The starting design is a 94-residue minibinder against an SDR family oxidoreductase from Streptomyces. Its first strand pairs with a target strand through backbone hydrogen bonds, while its helices and loops cover neighbouring side chains. All structures and binding effects here are model predictions, and experiments might show otherwise.

Target sequence: MALELAPAVRVNALIPGFTDTPEVVERYRLDGAEPRRCVLGQIPLGRIGTVTDVADALEFLVTDRSSYLTGRQLVVDGGTFMG

Starting design: SNEMLIVIEIREKDLIVNILIGVDEKKGRVGWGLEIEPDGTLKDAVKLLKKFSKKEFEKMFLIGLKQVEKYISEKMKKMAKKALDDFLDFVANN

Predicted complex (target, then binder):
Amino acid sequence: MALELAPAVRVNALIPGFTDTPEVVERYRLDGAEPRRCVLGQIPLGRIGTVTDVADALEFLVTDRSSYLTGRQLVVDGGTFMG
Amino acid sequence: SNEMLIVIEIREKDLIVNILIGVDEKKGRVGWGLEIEPDGTLKDAVKLLKKFSKKEFEKMFLIGLKQVEKYISEKMKKMAKKALDDFLDFVANN
Repeated sequence: MALELAPAVRVNALIPGFTDTPEVVERYRLDGAEPRRCVLGQIPLGRIGTVTDVADALEFLVTDRSSYLTGRQLVVDGGTFMG
Repeated sequence: SNEMLIVIEIREKDLIVNILIGVDEKKGRVGWGLEIEPDGTLKDAVKLLKKFSKKEFEKMFLIGLKQVEKYISEKMKKMAKKALDDFLDFVANN
């Protein structure tokens, strides 16, 4: 009995935290020093994430580098949601 | 987080197709996207996707939804399912 070759399927989730985009800057008033400091206090890594941080994580999930990961989530938030 | 992305990777030999279901809870928006590896074509991707039934895609979606469900409302879960249904309609019509 021969083994059938079937498409391989992986399913994961990506959860970004605070990301430096126009929508996030406007929503949390990150263009001012005091609001920015308040948001940074919530982020253990001490910086707001970038579109590149999120894109790099997505690249990881869609390539062979994560081939052993399925049914998981990758939280890209600099440690904000450590719960 | 108010934004989540369910990533379904389907791979057959050298062809890699990623289905992206995006949820933006604060904006009340959901959508789907398709990412094909650089050497792939949309036609080859659709051909691969058609090898799966609606129920098989629903099972894949539920696996992804379970990873984000505690971060989104029941309303957003229903909207994400509609985004999956819209994606499946796209596959069926191409």

Binder Leu5, Val7, Glu9 and Arg11 pair with target Leu14, Asn12, Arg10 and Ala8, respectively. The binder's second helix lies over target Val9, Val11 and Ile15. Each variant is compared with the parent, the best design so far. Residues belong to the binder unless assigned to the target.

## Variant 1

The swaps are p.Leu5Val and p.Lys27Asn. Leu5 packs against target Leu14 and Leu58, and the loop residue Lys27 forms a salt bridge with target Glu23. The predicted consequence for binding is no net effect. Val5 keeps the backbone bond but loses the packing, and Asn27 gives up the bridge. Leu20 now meets target Leu58, perhaps compensating for the shorter side chain.

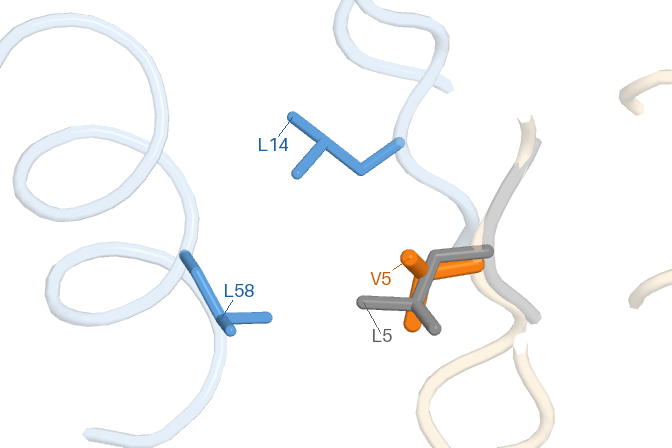
The p.Leu5Val swap beside target Leu14 and Leu58, with the old side chain gray, the new one orange and target residues blue. Each close-up shows one of several predicted models, with close polar atoms joined by dashes; the text goes by what most predictions agree on, which may be fewer bonds.

## Variant 2

This variant combines p.Val7Arg, p.Glu12Leu, p.Lys26Arg and p.Lys51Phe. Val7 pairs with target Asn12, Lys26 lies against the like-charged target Arg27, and Glu12 and, marginally, Lys51 touch target Pro7. There is reason to expect much weaker binding. No reliable pose emerges. A long, charged Arg7 may fit poorly beside target Leu58 and Val62, although any of the swaps could contribute.

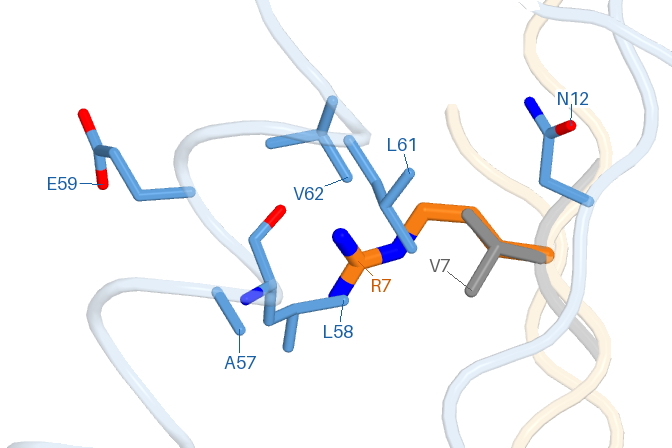
The p.Val7Arg swap overlaid on the parent's pose, near target Asn12, Leu58, Leu61 and Val62.

## Variant 3

Here p.Ile8Pro replaces a strand residue resting on target Val11, and p.Glu35Met replaces a loop residue grazing target Val62. The pair amounts to a large downgrade in predicted binding. The binder cannot be placed with confidence. Proline lacks an amide hydrogen and restricts the backbone, so it plausibly distorts the pairing strand.

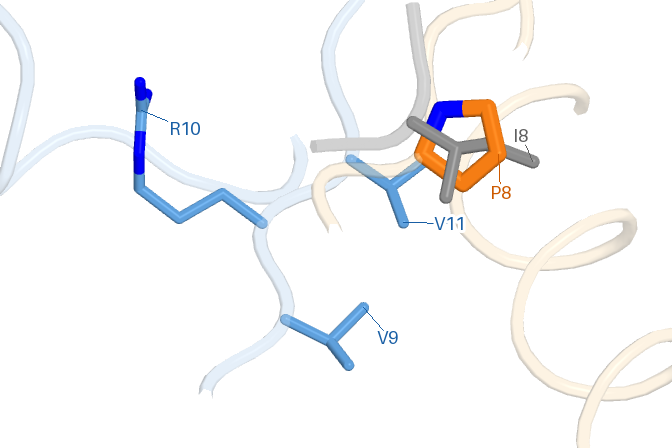
The p.Ile8Pro swap overlaid on the parent's pose, with target Val9, Arg10 and Val11.

## Variant 4

The swaps are p.Asn2Val, p.Leu5Asp, p.Glu9Asp and p.Arg11Asn. Asn2 skims target Tyr28, Leu5 sits on target Leu14 and Leu58, and Glu9 and Arg11 form salt bridges with target Arg10 and Asp64. Modelled binding is probably far looser than the parent's. No dependable pose is found. Aspartate and asparagine are poor strand formers, and Asp5 brings charge to a hydrophobic patch, either of which could undo the pairing.

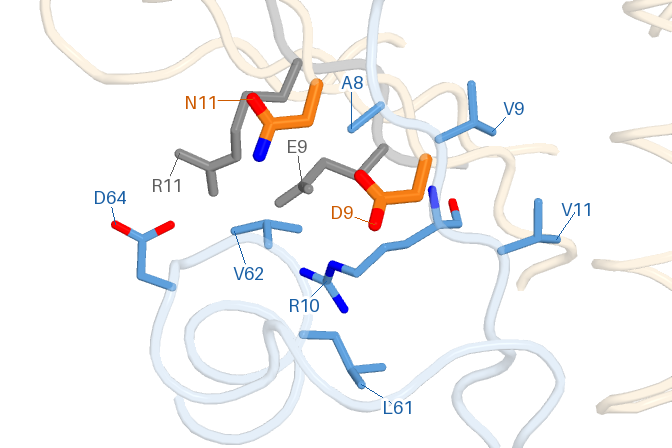
The p.Glu9Asp and p.Arg11Asn swaps overlaid on the parent's pose, near target Ala8, Arg10 and Asp64.

## Variant 5

Both p.Met4Ile and p.Val7Thr fall in the first strand, where Met4 contacts target Ile15 and Val7 pairs with target Asn12. The variant is predicted to bind more strongly and becomes the parent. Ile4 retains the packing. Thr7 adds a side-chain hydrogen bond to the backbone of target Asn12 and contacts target Val62, while Asn2 bonds to the backbone of target Gly17. Both new residues are β-branched and suit a strand, but their contributions cannot be separated.

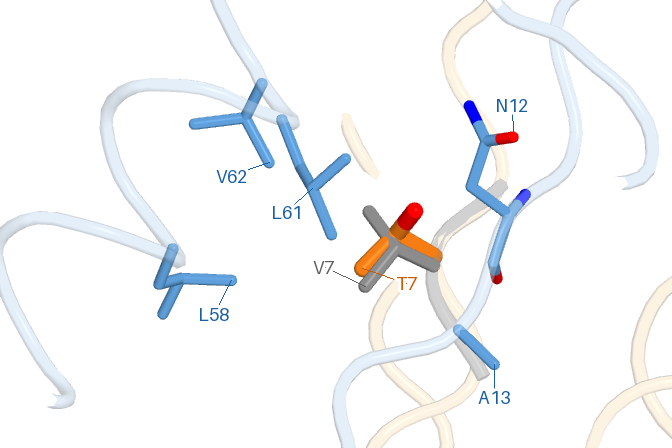
The p.Val7Thr swap with target Asn12, Ala13, Leu58 and Val62.

## Variant 6

The binder is changed by p.Ile8Leu and p.Gln67Phe. Ile8 rests on target Val11, while Gln67, in the second helix, hydrogen-bonds to the backbone of target Gly71 and packs against target Arg72. Severe impairment of binding is predicted. Leu8 still meets target Val11, but Met60 no longer does. Phe67 touches target Gly71 and bonds through its backbone to target Gln73, yet its ring cannot reproduce glutamine's hydrogen bond, which may explain part of the loss.

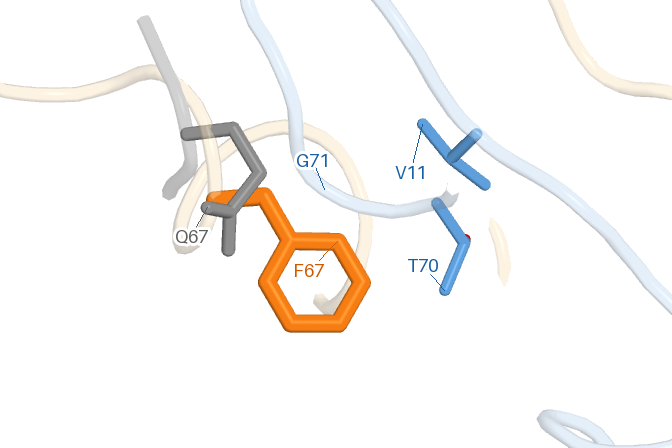
The p.Gln67Phe swap near target Val11, Thr70 and Gly71, with the parent overlaid on the new pose.

## Variant 7

This variant carries p.Glu3Lys, p.Ile4Met, p.Thr7Val and p.Glu74Lys. Glu3 brushes target Leu14 and Pro16, Ile4 contacts target Ile15, Thr7 meets target Asn12 and Val62, and Glu74 makes no lasting contact. Binding is expected to be much weaker. Lys3 reaches target Pro16, but Met4 leaves target Ile15 and Val7 keeps only the backbone bond. Asn2, Asn18 and Lys26 also lose hydrogen bonds. Undoing the previous gain probably contributes, and the charge reversals may add to the cost.

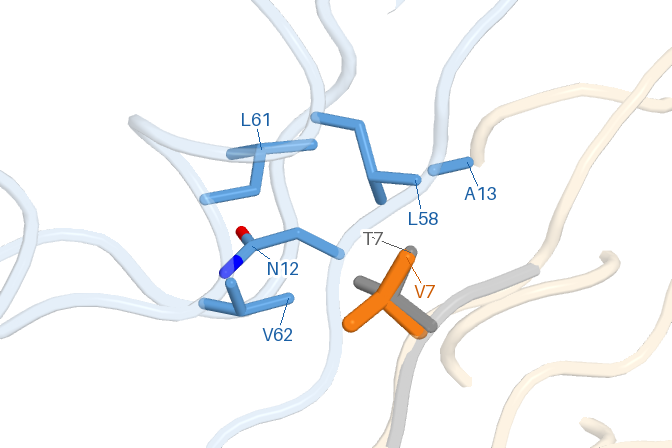
The p.Thr7Val swap among target Asn12, Leu58, Leu61 and Val62.

## Variant 8

The swap p.Glu12Met alters a strand residue touching target Pro7, and p.Ile63Ala shortens a helix residue covering target Val11. Together they count as a major downgrade to computed binding. Met12 contacts target Glu4 and Pro7, but Ala63 has no stable contact, and Ile4 and Leu48 lose their packing. A gap over target Val11 is a plausible cause.

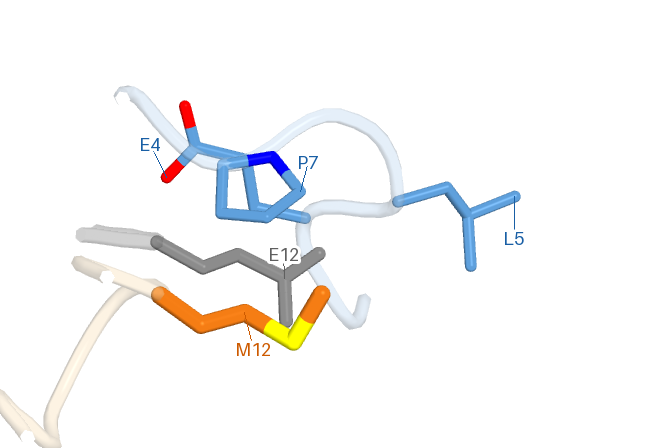
The p.Glu12Met swap near target Glu4, Leu5 and Pro7.

## Variant 9

Here p.Ile8Val trims a side chain on target Val11, and p.Phe52Leu replaces a loop residue spanning target Pro7 and Val9. Predicted binding is probably indistinguishable from the parent's. Val8 preserves its contact, while Leu52 only grazes target Val9. Lys51 now lies against target Pro7 and may offset the missing ring.

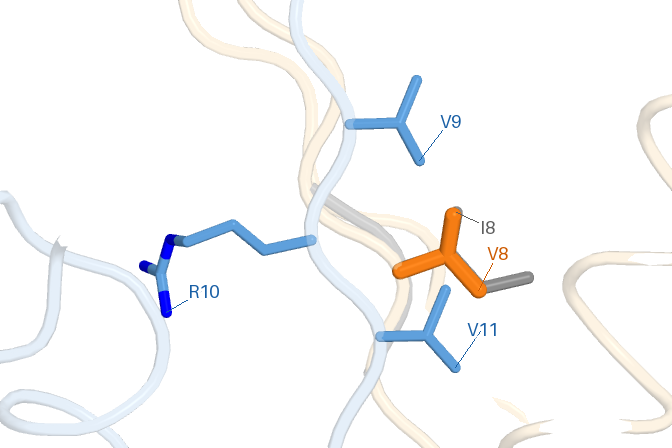
The p.Ile8Val swap opposite target Val9, Arg10 and Val11.

## Variant 10

The swaps are p.Thr7Ser and p.Glu35Gln. Thr7 bonds to target Asn12 and packs against target Val62, which Glu35 only skims. The variant is modelled to bind about as strongly as the parent. Ser7 keeps just the backbone pairing, and Gln35 remains peripheral. Threonine's extra contacts therefore appear dispensable here, although a new bond from Ser1 to target Glu23 may compensate.

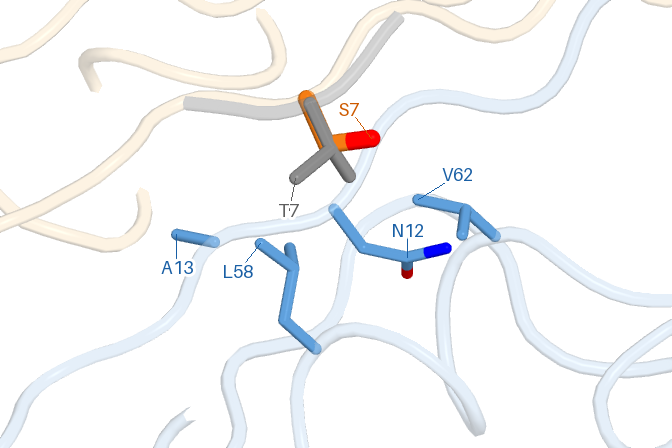
The p.Thr7Ser swap with target Asn12, Ala13, Leu58 and Val62.

## Variant 11

This variant combines p.Ile6His, p.Ile8Thr, p.Lys26His and p.Gln67Ala. Ile6 lightly touches target Val11 to Ala13, Ile8 rests on target Val11, Lys26 meets target Arg27 and Tyr28, and Gln67 bonds to target Gly71. The predicted result is a large impairment of binding. No convincing pose remains. More polar strand residues and removal of the glutamine amide could both be responsible.

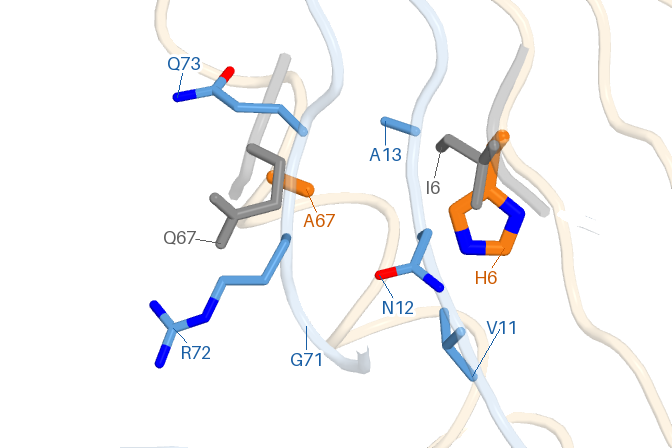
The p.Gln67Ala and p.Ile6His swaps near target Val11, Ala13, Gly71 and Arg72.

## Variant 12

Two loop positions change, through p.Glu3Gly and p.Ile36Pro. Glu3 brushes target Leu14 and Pro16, and Ile36 has no persistent target contact. There is reason to expect stronger binding, and this variant becomes the parent. Gly3 only skims target Pro16, and Pro36 stays clear. Ser1 gains a hydrogen bond to target Arg27, while Asn18 and Lys26 lose theirs. The contacts do not explain the gain, which may reflect altered loop conformations.

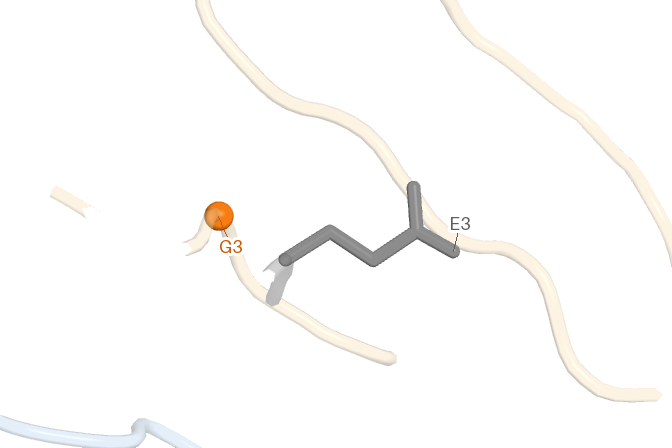
A close-up of p.Glu3Gly, with no target residue near enough to be drawn.

## Variant 13

Both p.Glu12Trp and p.Phe52Val replace residues lying against target Pro7, with Phe52 also covering target Val9. They represent a steep downgrade to predicted binding. Trp12 still contacts target Pro7, but Val52 hardly reaches it and leaves target Val9. Since leucine was tolerated at position 52, valine may be too short, or the bulky tryptophan may be at fault.

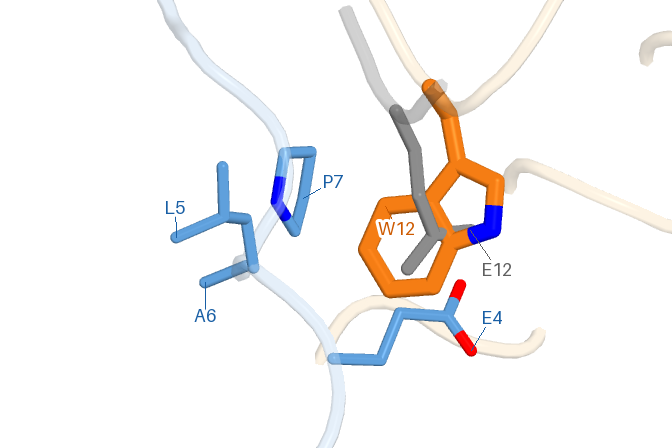
The p.Glu12Trp swap beside target Glu4, Leu5, Ala6 and Pro7.

## Variant 14

The swaps are p.Leu5Thr, p.Ile10Ala, p.Arg11Ser and p.Leu20Lys. Leu5 and the second strand's Leu20 share target Leu58, Ile10 grazes target Pro7 to Val9, and Arg11 bridges to target Asp64. Computed binding is probably much looser than the parent's. The pose becomes uncertain. Unlike variant 1, this one makes both partners of target Leu58 polar and removes the Arg11 salt bridge, and either could be costly.

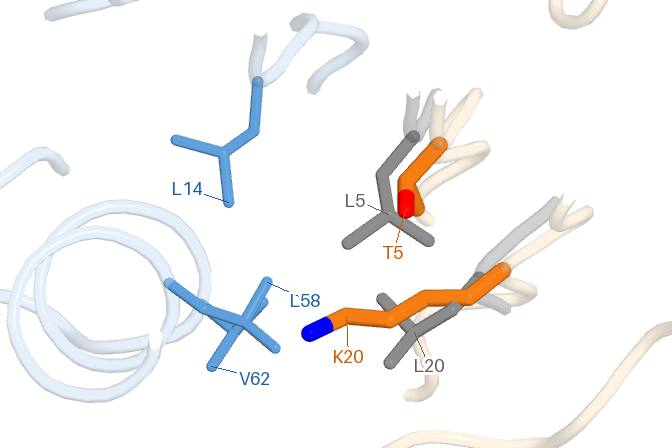
The p.Leu5Thr and p.Leu20Lys swaps overlaid on the parent's pose, with target Leu14, Leu58 and Val62.

## Variant 15

This variant carries p.Gly3Asn, p.Asp39Asn, p.Val68Ile and p.Lys82Ser. Gly3 skims target Pro16, Val68 packs from the second helix onto target Ile15, and Asp39 and Lys82 lack stable contacts. It is predicted to bind more strongly and becomes the parent. Ile68 stays on target Ile15, Asn3 remains marginal, and Asn39 and Ser82 stay clear. Pro36 now meets target Val62, and Lys27 regains its bridge to target Glu23. The larger Ile68 may fill its site better, though no swap is isolated.

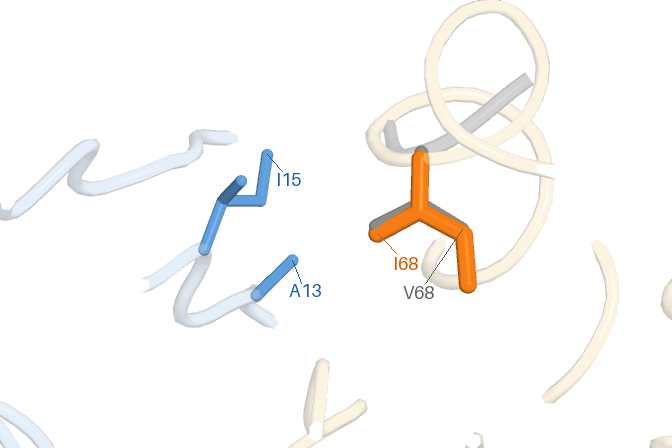
The p.Val68Ile swap next to target Ala13 and Ile15.

## Variant 16

The binder is changed by p.Ile6Asn, p.Thr7Tyr, p.Arg11Ile and p.Asn18Ala. Ile6 brushes the target strand, Thr7 bonds to target Asn12, Arg11 bridges to target Asp64, and Asn18 contacts target Val62. A large impairment of binding is predicted. No trustworthy pose results. Tyrosine, like arginine earlier, may be too large for position 7, and the lost salt bridge could compound this.

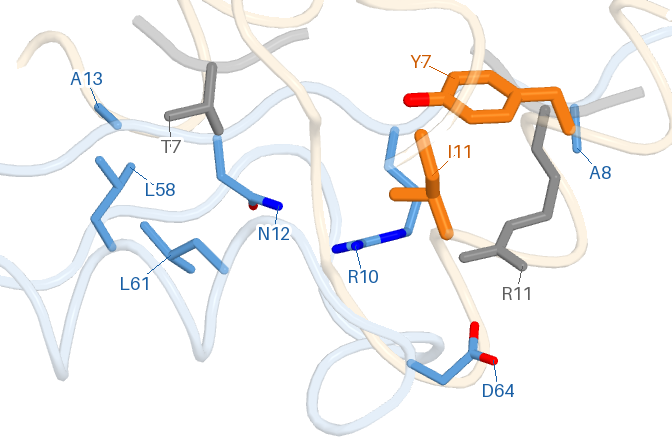
The p.Thr7Tyr and p.Arg11Ile swaps overlaid on the parent's pose, near target Ala8, Asn12, Leu58 and Asp64.

## Variant 17

Here p.Arg11Met replaces the partner of target Ala8 and Asp64, and p.Met60Trp enlarges a helix residue covering target Val9 and Val11. Binding is expected to be weaker. Met11 keeps the backbone bond but cannot form the salt bridge. Trp60 retains both valine contacts, while Phe52 loses target Val9. Lost charge pairing and crowding by the indole are both plausible causes.

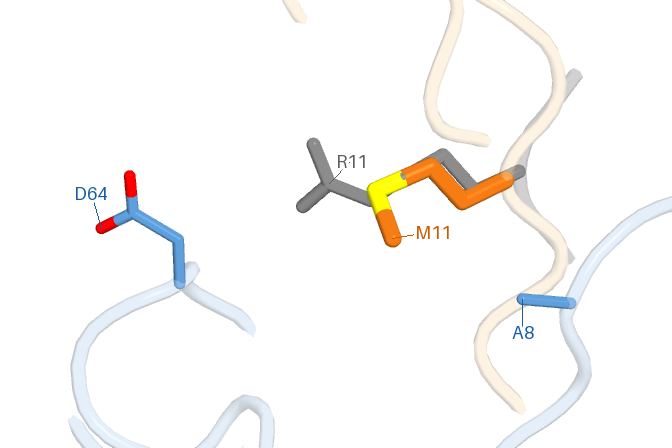
The p.Arg11Met swap with target Ala8 and Asp64.

## Variant 18

The swaps are p.Asn3Glu, at a residue grazing target Leu14 and Pro16, and p.Thr7Val, at the partner of target Asn12. The pair is about neutral for predicted binding. Glu3 remains peripheral, and Val7 keeps the backbone pairing while trading the hydroxyl's hydrogen bond for packing against target Leu58. Small size seems to matter more than polarity at position 7.

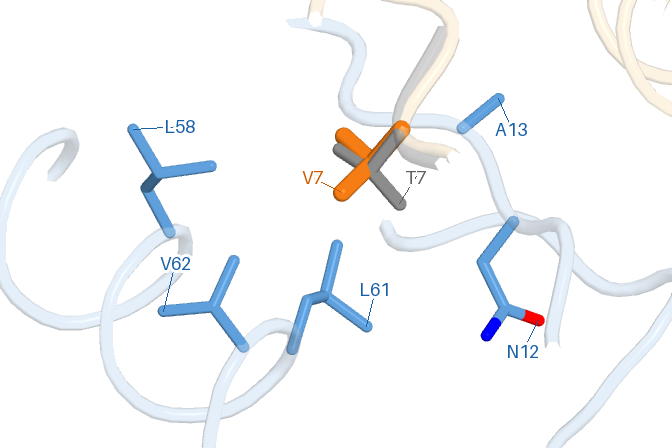
The p.Thr7Val swap beside target Asn12, Ala13, Leu58 and Val62.

## Final design and target preferences

The best design is variant 15, which has a confidently modelled interface and is predicted to bind far better than the start. Relative to that start, it carries p.Glu3Asn, p.Met4Ile, p.Val7Thr, p.Ile36Pro, p.Asp39Asn, p.Val68Ile and p.Lys82Ser.

Final sequence: SNNILITIEIREKDLIVNILIGVDEKKGRVGWGLEPEPNGTLKDAVKLLKKFSKKEFEKMFLIGLKQIEKYISEKMKKMAKSALDDFLDFVANN

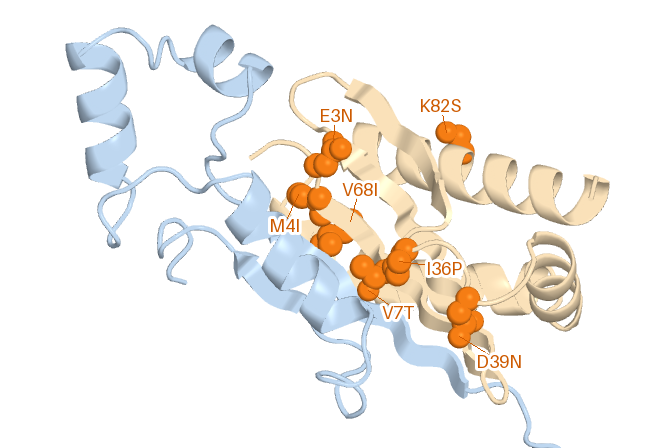
The final complex, with the target pale blue, the binder pale orange and side chains differing from the start as orange spheres.

Because swaps were always combined, preferences at single positions are inferences. The predictions favor an intact binder strand paired with target Ala8 to Leu14, with a small residue (Thr, Val or Ser) at position 7 and Ile or Val at position 8. They favor hydrophobic cover for target Ile15 from Ile4, Ile68 and Tyr71, for target Leu58 from Leu5 and Leu20, and for target Val9 and Val11 from Phe52, Met60 and Ile63. The polar contacts to preserve are Glu9 with target Arg10, Arg11 with target Asp64, and Gln67 with the backbone of target Gly71.

The changes to avoid, on these predictions, are proline within the pairing strand, bulk at position 7, polar replacements facing target Leu58, truncation of Ile63, loss of Arg11 or Gln67, and hydrophobic replacements for Glu12.